User: The target is the tRNA threonylcarbamoyladenosine biosynthesis protein TsaE from Legionellales.

Target sequence: MTVQSYYLADENDTMALAFRLASCLTFPLTLTLSGEIGAGKTSFMRSLLRALGVTGAIKSPTFSLVESYQCQDLSIHHFDLYRIHDEAELDYIGFREFFTGRSFCCIEWPERAPHSLVHVDIHGLLAMKGDGRLMSLYASTVAGEAILTCLADQQ

Starting minibinder: SKLEGYRISLEKNVKLLEAFVETLRQLKENGASKEDIEDQAILIREQIKKVVIILEKAEKDLDNPELIEKFKEIIKEQKEKLEELLQ

Here is the predicted structure of the unmutated complex.
Amino acid sequence: MTVQSYYLADENDTMALAFRLASCLTFPLTLTLSGEIGAGKTSFMRSLLRALGVTGAIKSPTFSLVESYQCQDLSIHHFDLYRIHDEAELDYIGFREFFTGRSFCCIEWPERAPHSLVHVDIHGLLAMKGDGRLMSLYASTVAGEAILTCLADQQ
Amino acid sequence: SKLEGYRISLEKNVKLLEAFVETLRQLKENGASKEDIEDQAILIREQIKKVVIILEKAEKDLDNPELIEKFKEIIKEQKEKLEELLQ
């Protein structure tokens, strides 16, 4: 298990990491991001969506559970599971169907659905470090490993 | 089952926590930099928080105190190892 850690001194570093990661992504893919409130998960996800070509308004999924975007043939689904009370709520929205086809599912607060997330490619942990943040990334699939190798090979 | 789903999730995440703590031990044994040691400690603390969240949800959703106590004890052991390694 190889973990890659990146220090993010400010929001410019957060955006730069998101753009580098986006250039390495292959699809379909599921990425989760853990971290406390205020760690910058939503800021990182917004930067990642912009890097993938989302040009319109990017809405926070904190209250809506999911916000979806279409970039040509790629379906992007941004989840925030912080507010779910019961994993059964995911059944009501057809959660499994978001992972089909050519898709990118990015999920904040995966801990709220430990039973429902069966196939995750890349895991991120975003933490406070000094005045900045530490992003730790690791993979649990061959596709995820290839992506993180691509990311590590960039300067 | 709900129980087996939580058991699998907790076992997987605790195994990862144990691997992260073992990596810290190896970093210290091999003379890694203070920054590498600090970064590994941050990773371990975030993994502990992740496991605790899953365990609290399992405690709420299940009536299985033996499962809960088992994993609470493992988390306690890993916290103690972390503190010992950082001294």

Reply: Every structure and change in binding discussed here is predicted by computation, with no measurement to confirm it.

User: Does S9L give this binder better affinity than the starting template has?

Reply: No, poorer predicted affinity. S9, in the binder's first helix, only grazes target P114. With leucine there, the binder has no reliable placement on the target, so contacts cannot explain the loss. The template stays.

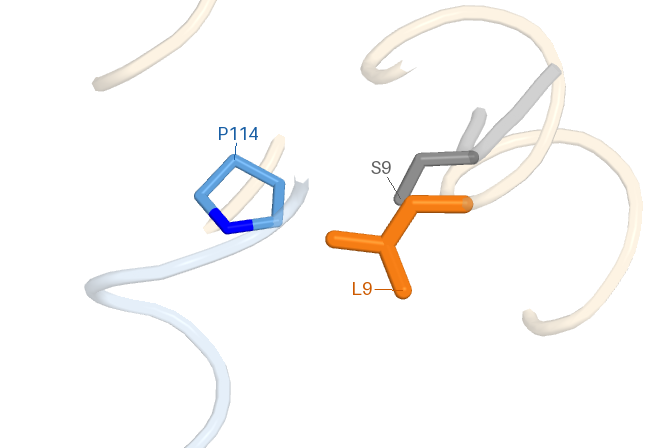
S9L is shown beside target P114, with the old side chain gray, the new one orange and the target blue. Here and below, any dashes link polar atoms that lie close in one sampled model; the discussion ignores those that don't recur across predictions.

User: Is S1N together with I54F likely to hurt the interaction?

Reply: Yes, the pair is predicted to hurt it and is dropped. Binder S1, in a loop, brushes target H115, while I54 in the second helix rests on target P114. The variant's binding position is uncertain. Phenylalanine may be too bulky there, but neither substitution can be blamed individually.

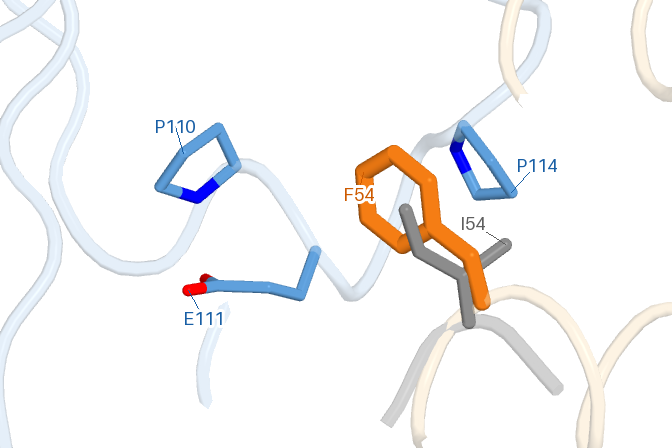
I54F is shown with target P110, E111 and P114.

User: Is the variant with K12Q and L16M a gain or a loss for binding?

Reply: A large predicted gain, and it becomes the template. In the first helix, K12 has no lasting partner, whereas Q12 lightly touches target V118, H123 and Y138. M16 keeps leucine's contact with target Y138 and trades target M1 for H123. Binder E46 also gains packing against target L125. Flexible methionine may fit these strands better, though this variant cannot apportion the credit.

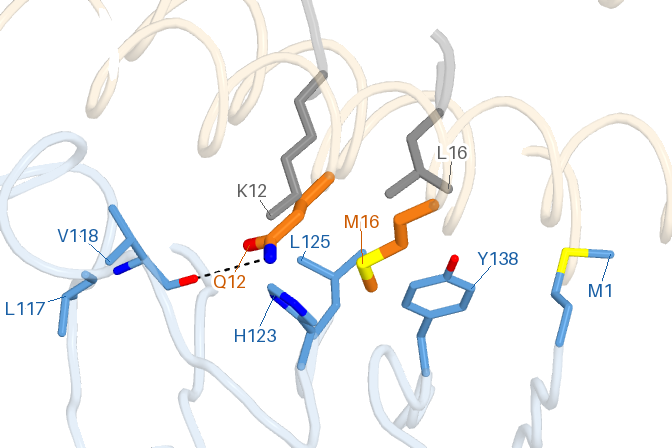
L16M and K12Q are shown with target M1, V118, H123, L125 and Y138.

User: Does D39S improve affinity over the template?

Reply: Yes, better predicted affinity, so it is carried forward. In the second helix, serine replaces aspartate's salt bridge to target K129 with a hydrogen bond and still meets target L134. Binder E35 gains a backbone hydrogen bond to that lysine, while binder K50 loses contact with target E111. A smaller polar side chain may let the helix settle closer.

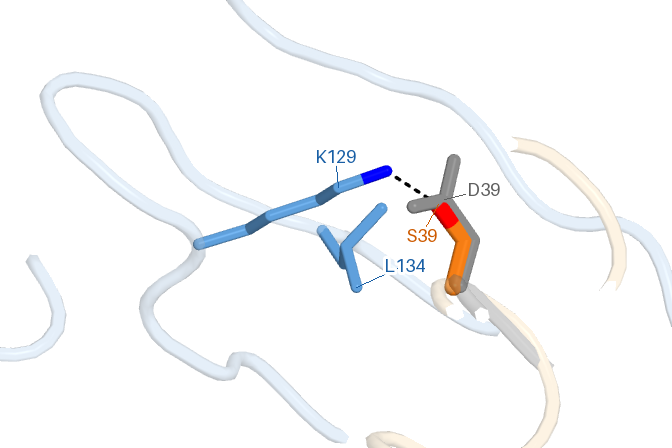
D39S is shown with target K129 and L134.

User: Is I8S likely to weaken the interaction?

Reply: Yes, the prediction is much worse, so I8 stays. This first-helix isoleucine lies against target V118, a nonpolar contact that small, polar serine does not maintain. Binder F20 also leaves target L125 and S136 for Y138, and binder E35 loses its backbone bond. New packing on target M1 and V3 apparently does not compensate.

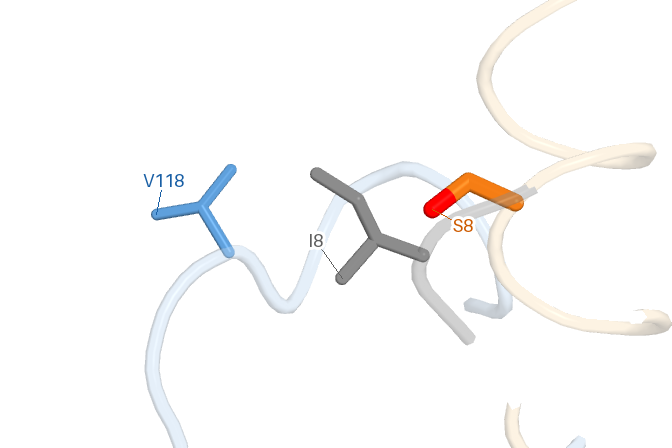
I8S is shown with target V118.

User: Is D36E a gain or a loss?

Reply: A large computed loss, so it is discarded. Neither side chain at this second-helix position holds a target contact. Binder F20 loses target L125 and binder E46 gains target A127, but these shifts do not clearly explain such a drop.

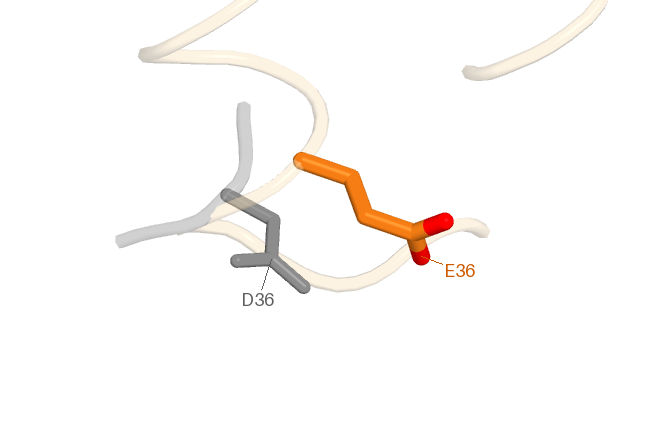
D36E is shown on the binder, with no target residue near enough to draw.

User: Does K50V give better affinity than the template?

Reply: Yes, far better predicted affinity, making this the new template. K50, in the second helix, touches and hydrogen-bonds to target S34. Valine only skims target S34, E111 and L125, but binder Q12 now hydrogen-bonds to target H123. Removing a long, charged side chain may lower the cost of shedding water and let the neighboring helix seat better.

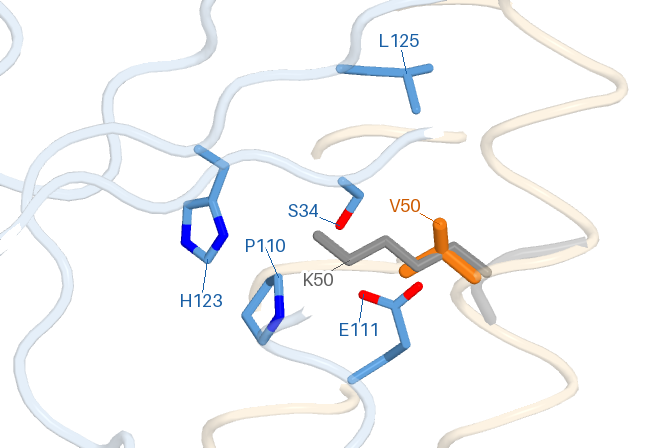
K50V is shown with target S34, P110, E111, H123 and L125.

User: Would M16L hurt the interaction?

Reply: Yes, it is expected to, and M16 stays. Leucine retains target Y138 but loses H123, and binder Q12 loses both its packing and its hydrogen bond there, although binder V50 gains packing on target E111. This isolates position 16 and suggests that unbranched methionine supports the arrangement around the target histidine.

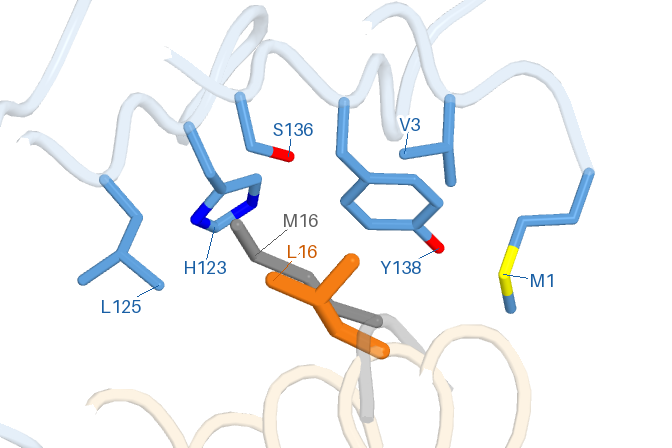
M16L is shown with target residues including H123, L125 and Y138.

User: Is E46F with D61N a gain or a loss?

Reply: A large predicted loss, so neither is kept. In the second helix, E46 lies on target L125, near the like charge of target E36, and D61 grazes target H115. Removing that repulsion might seem helpful, but the variant yields no dependable bound structure. The aromatic ring may fit poorly, though the two effects cannot be separated.

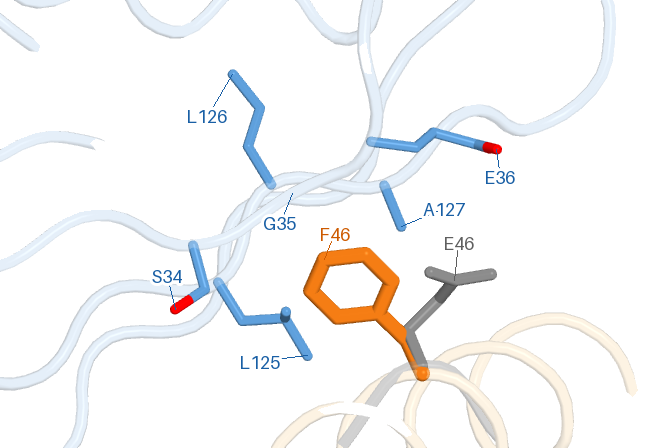
E46F, overlaid on the template's pose, is shown with target S34, E36, L125 and A127.

User: Does T23E give better affinity?

Reply: No, about equal predicted affinity, and the template stands. T23, in the first helix, has no stable contact. The longer glutamate reaches target V3, and binder A19 meets target Y138, but the added contacts bring no evident benefit.

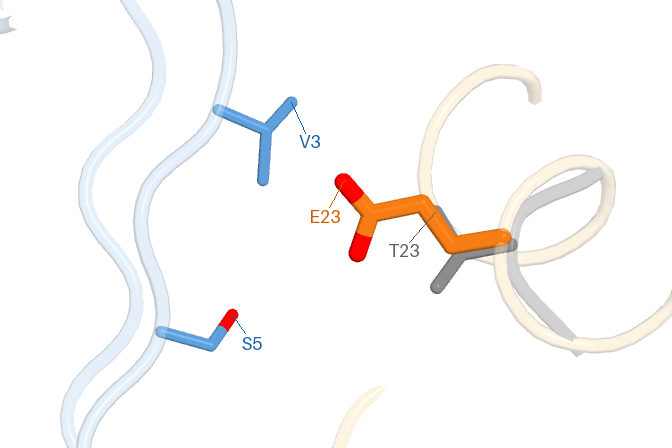
T23E is shown with target V3 and S5.

User: Is S9F likely to hurt binding?

Reply: No, modelled binding stays about the same, and S9 remains. Serine now rests on target P114; phenylalanine also reaches target P110, L117 and H123. Binder I54 loses target P114, perhaps cancelling the benefit. Since a ring is tolerated in this template, size alone is unlikely to explain the earlier leucine result.

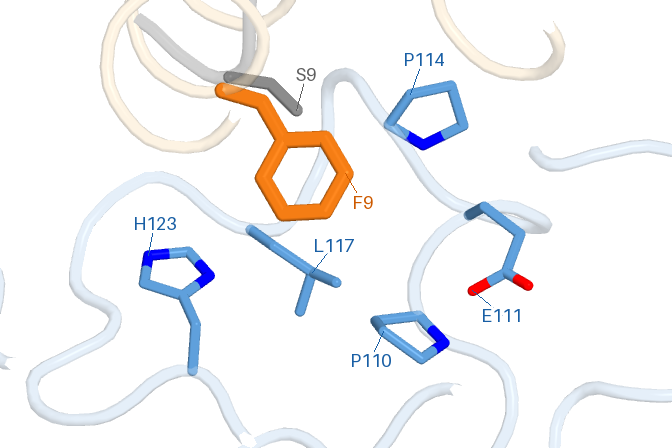
S9F is shown with target P110, E111, P114, L117 and H123.

User: Is K81V a gain or a loss?

Reply: Neither; the prediction is a wash, and K81 stays. This position is in the third helix, where neither lysine nor valine consistently engages the target.

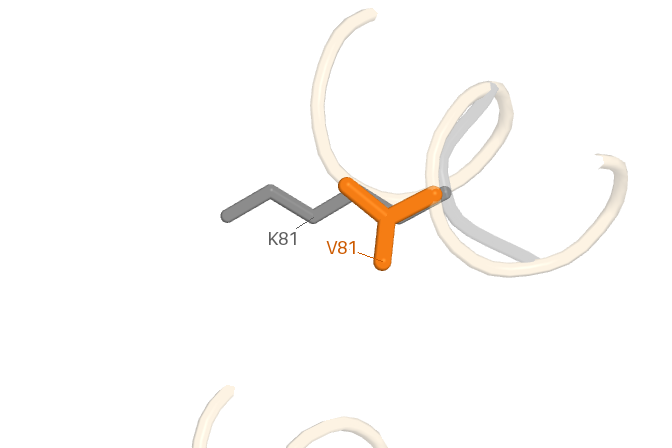
K81V is shown with no target residue close enough to draw.

User: Do M16V and I53K together give better affinity?

Reply: No, poorer predicted affinity, so both are left out. In the second helix, K53 keeps isoleucine's packing on target E111 and adds a salt bridge. V16 still contacts target H123 and Y138, and binder A19 gains the latter, but binder Q12 loses its hydrogen bond and packing with target H123. The resemblance to M16L points toward the branched valine, without isolating it.

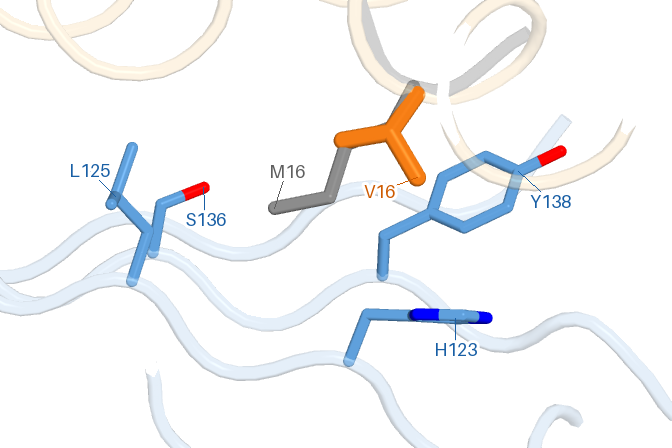
M16V is shown with target H123, L125, S136 and Y138.

User: Is D61T likely to harm the interaction?

Reply: No, it is predicted to stay much the same, and the template is unchanged. Threonine gives up aspartate's faint contact with target H115, which presumably contributes little.

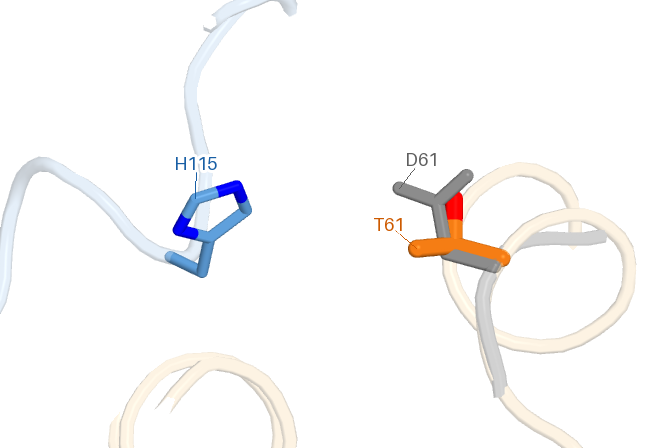
D61T is shown with target H115.

User: Is K2H a gain or a loss?

Reply: Seemingly neither in the prediction, so K2 remains. At the start of the first helix, lysine and histidine both lean against target H115, suggesting that either supplies enough surface for this contact.

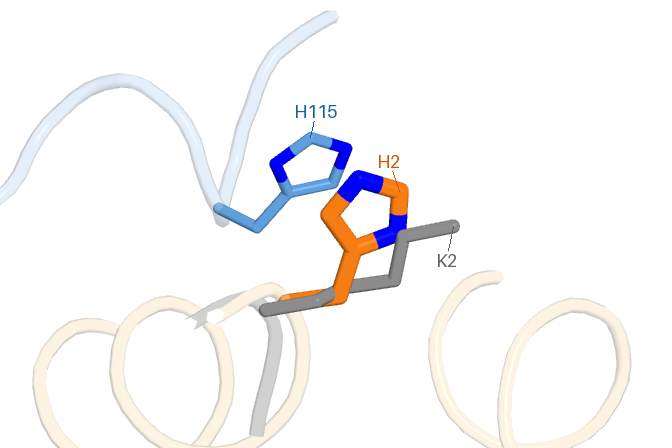
K2H is shown with target H115.

User: Does E35D improve on the template's affinity?

Reply: No, computed affinity is about equal, so it is not adopted. In the second helix, aspartate preserves glutamate's backbone hydrogen bond to target K129 and adds a salt bridge. Competition from water may leave that charge pair worth little.

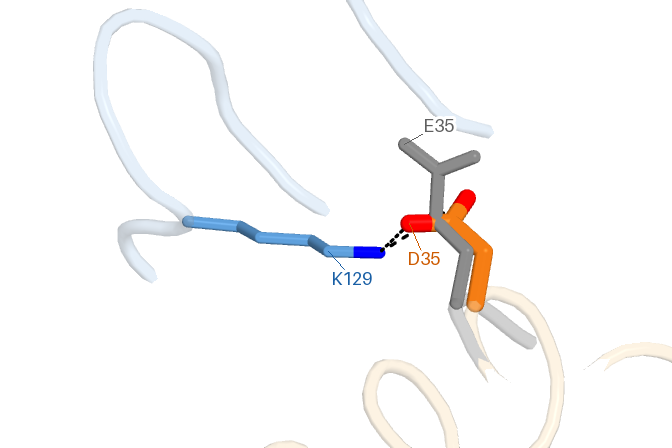
E35D is shown with target K129.

User: Would K57Y hurt the interaction?

Reply: No, it is expected to stay about the same, and K57 is retained. This second-helix lysine lies against target R112 and P114. Tyrosine keeps only the proline contact, which binder S9 loses. Those lost contacts appear dispensable, or the ring makes up for them.

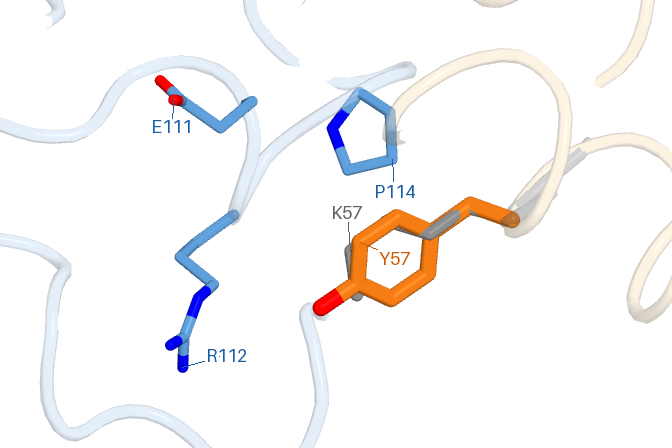
K57Y is shown with target E111, R112 and P114.

User: Which design ranks best overall?

Reply: The template carrying K12Q, L16M, D39S and K50V. It is predicted to bind far better than the start, and its interface is modelled with confidence.

Its sequence: SKLEGYRISLEQNVKMLEAFVETLRQLKENGASKEDIESQAILIREQIKVVVIILEKAEKDLDNPELIEKFKEIIKEQKEKLEELLQ

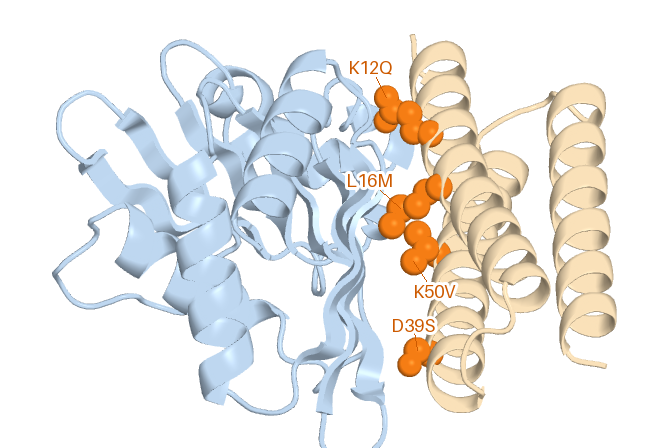
The whole complex is shown with the target pale blue, the binder pale orange and side chains that differ from the start as orange spheres.

User: What does this target want from a binder?

Reply: The predictions favor two helices combining nonpolar packing with neutral hydrogen-bonding groups. On the first, they favor hydrophobic I8 against target V118, Q12 bonding to target H123, and flexible M16 across target H123 and Y138. The binder's aromatic F20 covers target V3, L125 and S136.

On the second, they favor small, polar S39 beside target K129 and compact, uncharged V50 near target S34. Binder I42 and L43 cover target L134, while binder I54 joins first-helix Y6 on target P114, though none of these four is varied alone.

The predictions argue against serine at binder position 8, branched side chains at 16 and lysine at 50, and, for unclear reasons, leucine at 9 and glutamate at 36. Phenylalanine at 46 or 54 is suspect, but only from paired substitutions. Extra salt bridges and peripheral contacts bring no dependable predicted gain, so preserving the fit around target V118, H123 and Y138 appears to matter more.